# Mutating a minibinder against a Spirosomataceae nucleotidyltransferase

The target was a nucleotidyltransferase from Spirosomataceae.

Target sequence: MHTRTINIIRNYFRNKPVRKAYIFGSYARNEQSKDSDLDILVDIDSNENVSLFEFGRMLEDLKELLKVDIDLVAEDGLSKHIKPFIDKDKILIYER

Starting binder: PDIEEVIYLRLLIERFEELYYKYLELKKNTTSKDDKEFAEKMAKRYKRMARKYEKALREYLAQ

A model of the two together, with the target as the first chain:
């Protein structure tokens, strides 16, 4: 994944209630195709009141900035069963 | 088929379906037309993702 893309994502999250952001899935494994969505996992500060509207807005903003379809997933919504699979591939791209 | 890969794909599908239903519920519970349209847009996106991974799982199992 290009350094420019990572920098855009990092700059976007600096003023958001996001503590950490990772990529996972096909982009993290370098297996993406033209039609692949960019899978992003975020660790949202649990003390912040982040609505589903704010969450969805972040997805749409990133889609517009990066010109690729975005799948945004919050870490606190993951079952403990899926975390090992995501943790195996995930790449940290932003940390507050 | 690697059973761990099947489990991973199923769990990911479930996560996207959960987000789909959360946005459908948001659409039901909001009063603004613009907010309803946004919630529906998000619901459709996560439903599309769930369908893509369901297809990928089906193809994996057919190998």
């Amino acid at each position: 994944m290009h350094t420019r893309t990572i920098n855009i994502i990092r700059n976007y999250f600096r003023n958001k209630p996001v503590r950490k952001a990772y990529i996972f899935g096909s982009y993290a494994r370098n297996e993406q195709s033209k039609d692949s969505d960019l899978d992003i996992l975020v660790d949202i500060d649990s003390n912040e009141n982040v609505s589903l509207f704010e969450f969805g807005r972040m997805l749409e903003d990133l889609k517009e900035l990066l010109k690729v379809d975005i799948d945004l997933v919050a870490e606190d919504g993951l079952s403990k069963h899926i975390k090992p699979f995501i943790d195996k591939d995930k790449i940290l791209i932003y940390e507050r | 088929p690697d059973i761990e890969e099947v489990i991973y794909l199923r769990l990911l599908i479930e996560r996207f379906e959960e987000l789909y239903y959360k946005y459908l519920e948001l659409k039901k519970n909001t009063t603004s037309k613009d907010d309803k349209e946004f919630a529906e847009k998000m619901a459709k996106r996560y439903k599309r993702m769930a369908r893509k991974y369901e297809k990928a799982l089906r193809e994996y199992l057919a190998q």

Every structure and binding effect here was predicted by computer rather than measured.

## Along the binder's two helices

Under L11I, K22R and Y23L, predicted affinity went down from that of the starting design, the first reference. Binder L11 had rested against target H81 and I82, K22 had grazed target L52, and Y23 had hydrogen-bonded to the target backbone at L52 and G56. The variant could not be placed reliably, but leucine lacks tyrosine's hydroxyl, which may have mattered.

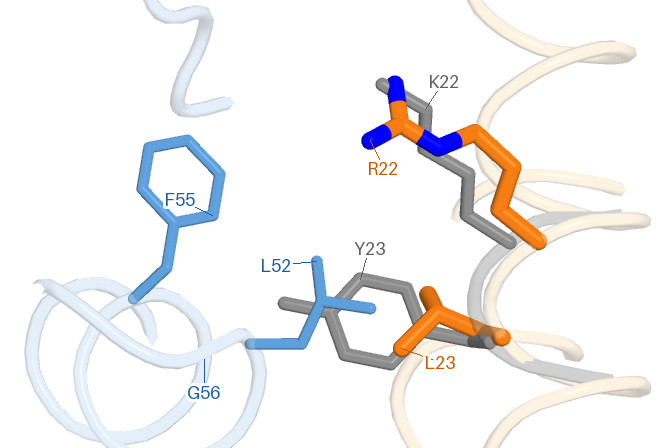
Y23L and K22R laid onto the earlier pose, with old side chains gray, new ones orange, and target L52, F55 and G56 blue. Throughout, dashed lines are the polar contacts of just the one model drawn; some don't hold up in repeat predictions, and the text doesn't count them.

The computed verdict on E4L with Y46V was steady binding, so the reference stayed. Either residue at binder position 4 lay against target F85. V46 lost the tyrosine's hydrogen bond to the target's L72 backbone, perhaps offset by new contacts from binder Y8 to target I86 and binder Y53 to target D71.

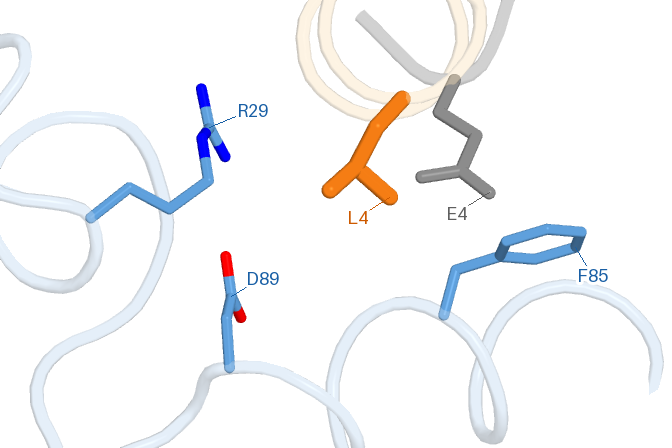
E4L near target R29, F85 and D89, with the old binder laid onto the new pose.

## The target's acidic side chains

E4D and Y53K made for a far better predicted binder, which became the reference. Binder D4 still leaned on target F85, while K53 formed a salt bridge with target D39, which the tyrosine had only brushed. Matching that negative charge is a plausible explanation, though neither mutation was tested alone.

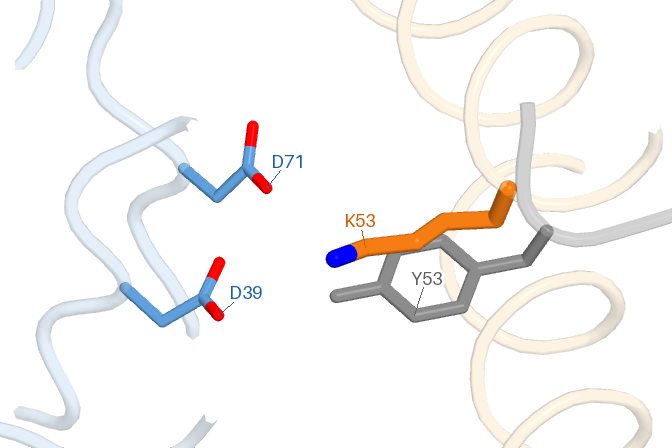
Y53K beside target D39 and D71.

When L12M and R45S were introduced, modelled binding improved, and both were kept. Binder M12 retained contact with target I82 and also reached F24. Serine gave up the salt bridge from binder R45 to target E60, but removed a positive charge beside target K63. Broader packing, less repulsion or both may have helped.

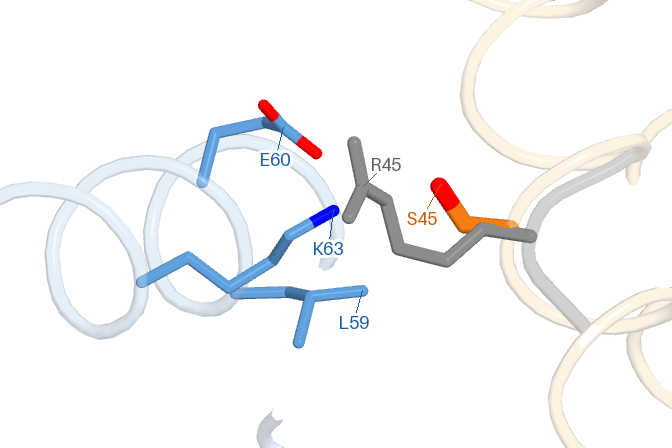
R45S beside target L59, E60 and K63.

The binder with K41E and K53E was a far weaker predicted hit than the reference. Binder K41 had paired with target E60, and K53 by then sat loosely beside target D39 and D71. No dependable pose emerged, possibly because both glutamates faced acidic surface.

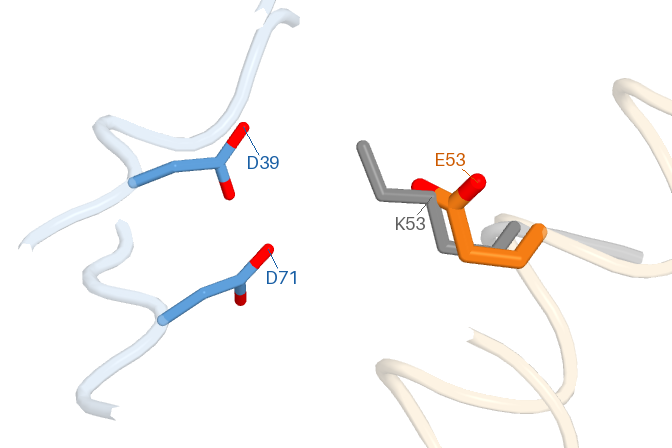
K53E near target D39 and D71.

Under M12K, R15S and Y23D, expected affinity fell. Binder K12 traded packing against target F24 and I82 for a salt bridge with D71. The shorter S15 and D23 lost hydrogen bonds to the target backbone, the former at G77 and the latter at L52 and G56. The new charge pair apparently could not cover these losses.

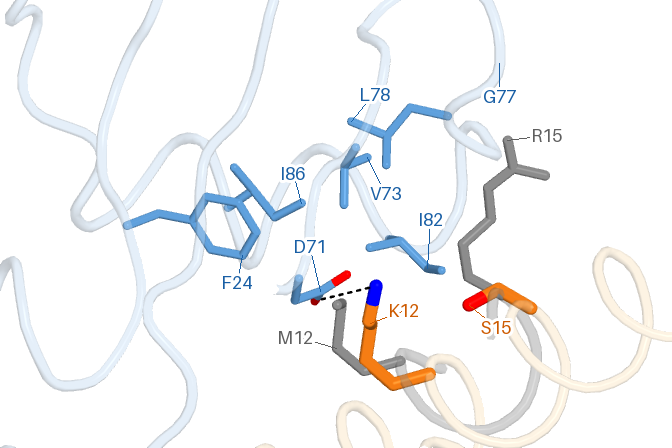
M12K and R15S among target F24, D71, G77 and I82.

## Around target F53 and F85

For L26M, F38V and K52M, the computed verdict was much worse binding. Binder L26 had covered target L52 and F53, and F38 had spread across target F53, G56, R57 and E60. Binder K52 had paired with target D37 and D69. Losing a broad ring and a complementary charge could both have hurt, but the variant's placement was too uncertain to tell.

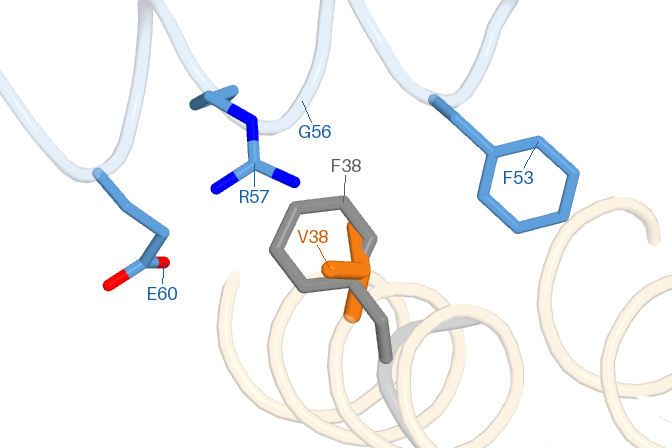
F38V against target F53, G56, R57 and E60.

L11M, M12P and M42K made for a far worse predicted binder. Binder K42 gained a salt bridge with target E60, but M11 lost target H81 and P12 held no lasting contact. Proline cannot donate a backbone hydrogen bond, so it may also have distorted the binder's first helix.

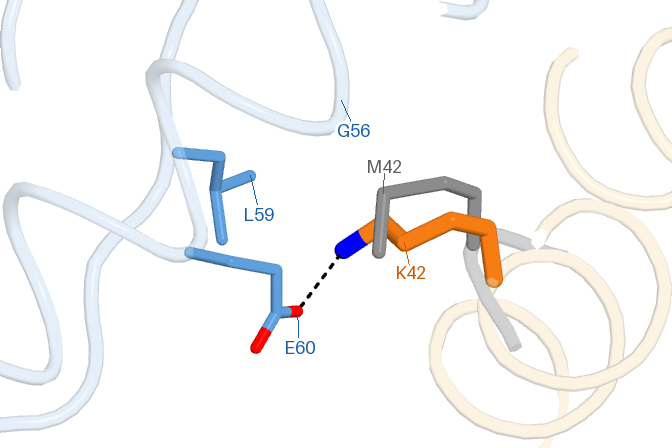
M42K near target G56, L59 and E60.

When Y8L and L26Y entered the reference, modelled binding weakened sharply. Binder position 8 lost its hold on target F85, and the bulkier Y26 only skimmed target F53, where leucine had nestled against both L52 and F53. New salt bridges elsewhere seemed a poor substitute for this hydrophobic packing.

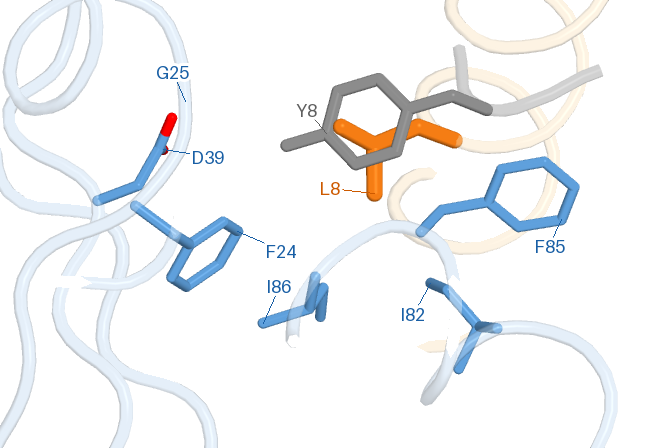
Y8L among target F24, I82, F85 and I86.

## The target helix around G56

With I7M and M42Y, the binder was a weaker predicted hit. Binder position 7 stayed on target F85. Y42 spread over target F53, G56, R57 and E60, while binder F38 lost its contacts with G56, R57 and E60. The rings, one helical turn apart, may have competed for the same surface.

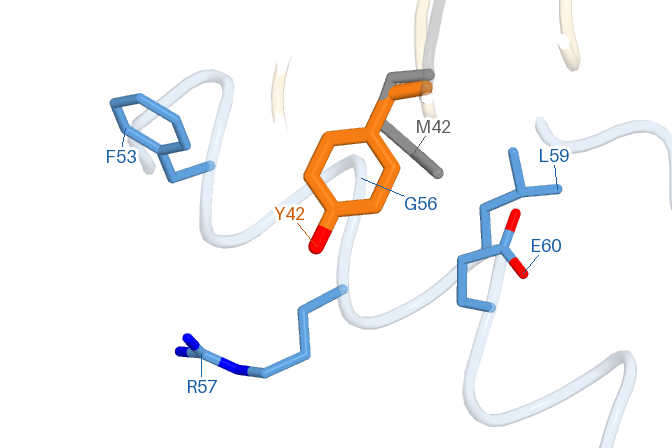
M42Y against target F53, G56, R57 and E60.

Under F16R, M42F and R48W, computed affinity went down. Binder R16 formed salt bridges with target D37, D39 and D71, and W48 hydrogen-bonded to target D69. However, binder F42 reached target F53 as F38 lost it, again suggesting crowding, and R15 left target G77 for D71. The contacts did not clearly explain the decline.

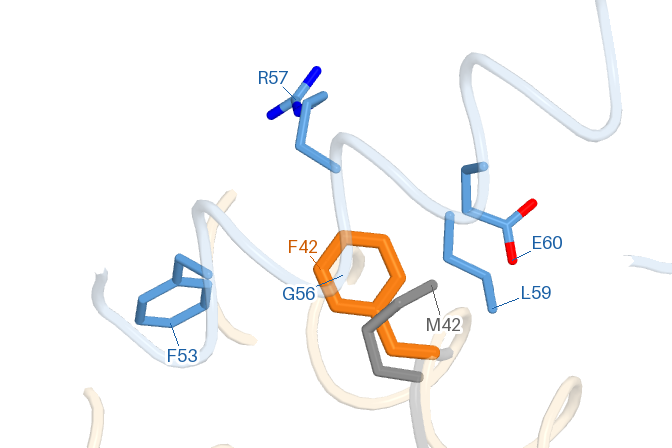
M42F against target F53, G56, R57 and E60.

The predicted verdict on E5D, Y8M and Y23R was much poorer binding. Binder E5 had merely brushed target R29, whereas Y8 had lain against target F85 and Y23 had bonded to the target backbone at L52 and G56. With no trustworthy pose to inspect, the lost tyrosines were only suspects.

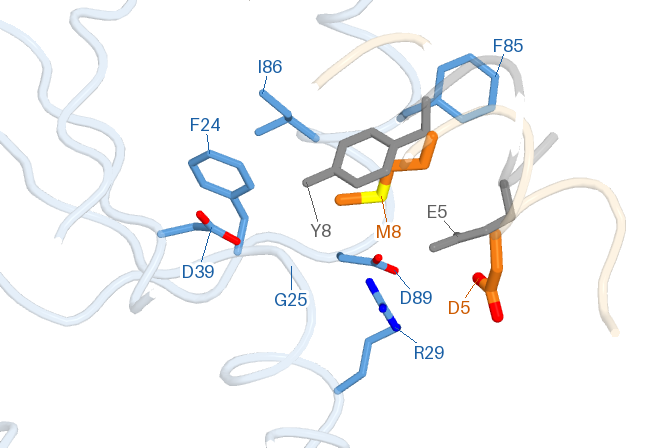
Y8M and E5D near target R29, F85 and I86.

E17Y, A39I and M42V made for a better modelled binder and a new reference. Binder I39 reached target F53, which alanine had not, and the compact V42 still sat on target G56. Binder position 17 made no lasting contact before or after. Elsewhere, binder Y23 settled onto target G56 and S45 hydrogen-bonded to target E60, so redistributing bulk may have improved the fit.

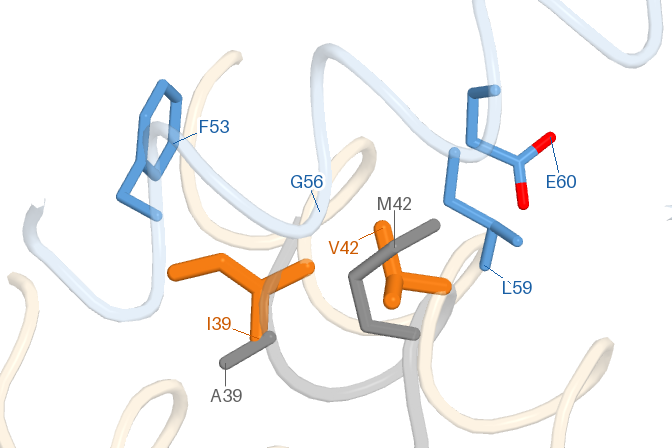
M42V and A39I beside target F53, G56 and E60.

## Target L52, F53 and the acidic loops

When L26W and R48Y were introduced, predicted binding weakened. Binder W26 met the same target residues as leucine, L52 and F53. Y48 removed a positive charge near target K63 but also gave up a salt bridge with target D69. That lost pairing, or an awkward fit for tryptophan, may have been responsible.

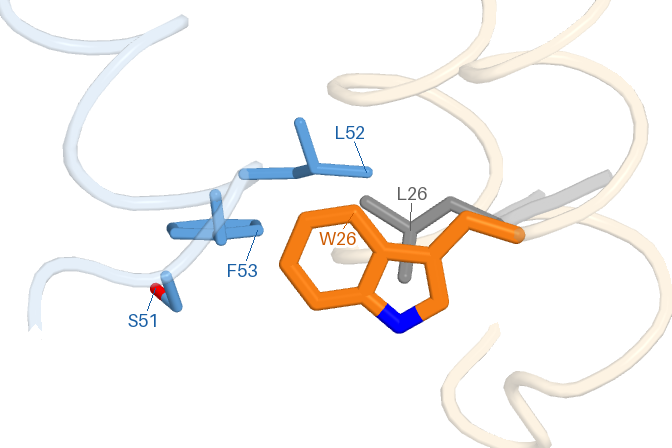
L26W beside target S51, L52 and F53.

The binder with D4L, Y8E and Y23I was a far weaker computed hit. Binder D4 and Y8 had both contacted target F85, and Y23 had gripped target L52 and G56. The variant found no convincing placement. Since L4 had appeared in a roughly neutral trial, the tyrosine replacements seemed likelier causes.

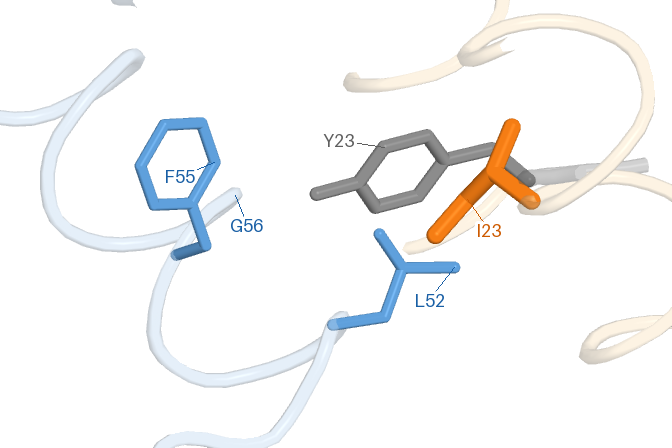
Y23I near target L52, F55 and G56.

Under L26A and M49R, expected affinity dropped. Binder A26 lost target F53 and scarcely reached L52. R49 gained a hydrogen bond to the target's I70 backbone but shed methionine's packing against I70 and D71, while binder S45 lost its bonds to target E60 and K63. Either mutation could have loosened the fit.

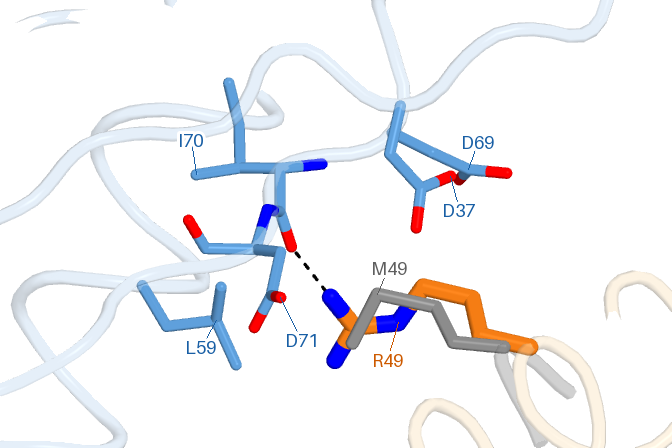
M49R among target D37, D69, I70 and D71.

For L19M and D35P, the predicted verdict was improved binding, and both were kept. Binder M19 lightly touched target L52 and F55, where leucine had made no lasting contact. Binder P35 had less contact with target F53 than the aspartate it replaced. These contacts explained little, though proline can suit the start of a helix and may have steadied the binder's second one.

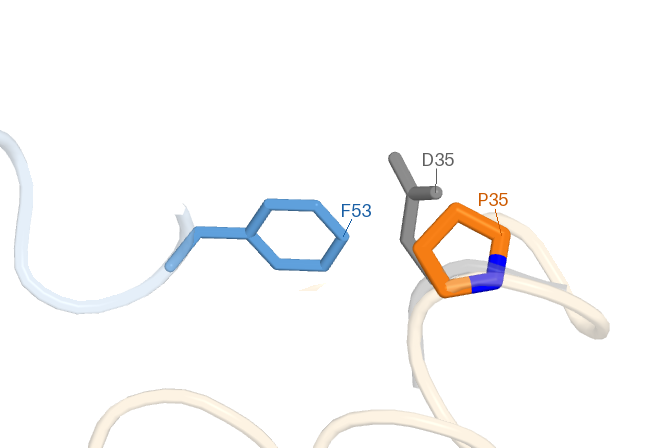
Binder D35P beside target F53.

## What this target wants from a binder

The best design came from that last trial and was predicted to bind far better than the start. It carried E4D, L12M, E17Y, L19M, D35P, A39I, M42V, R45S and Y53K.

Final binder: PDIDEVIYLRLMIERFYEMYYKYLELKKNTTSKDPKEFIEKVAKSYKRMARKKEKALREYLAQ

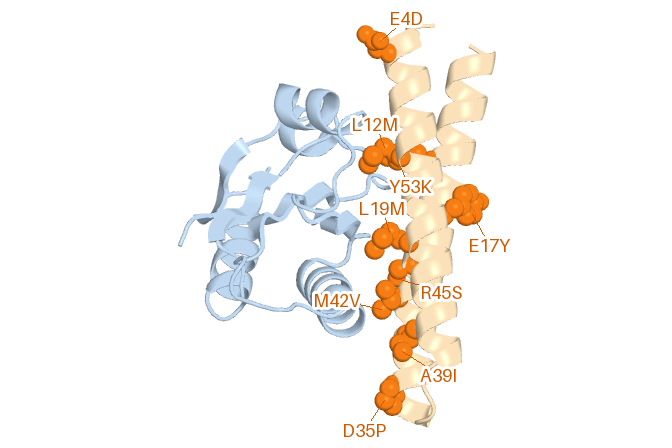
The final complex, with the target pale blue, the binder pale orange and side chains that differ from the start as orange spheres.

Mutations always came in groups, so preferences at single positions are inferences. The predictions favor covering two hydrophobic areas of the target. At target H81, I82 and F85, they favor nonpolar binder residues at 7, 11 and 12, with tyrosine at 8. Along the target helix from L52 to E60, they favor binder Y23 for its backbone hydrogen bonds, leucine at 26, phenylalanine at 38, and compact hydrophobic residues at 39 and 42.

Facing the target's acidic D37, D39, E60, D69 and D71, the predictions favor lysine or arginine at binder positions 15, 41, 48, 52 and 53, with M49 packing among them. At binder position 45, near both target E60 and K63, they favor a small, neutral polar residue.

In the binder, they argue against replacing Y8 or Y23, resizing L26, putting a ring at 42 or proline at 12, and placing acids at 41 and 53. Extra salt bridges are not expected to make up for lost packing on the two hydrophobic areas.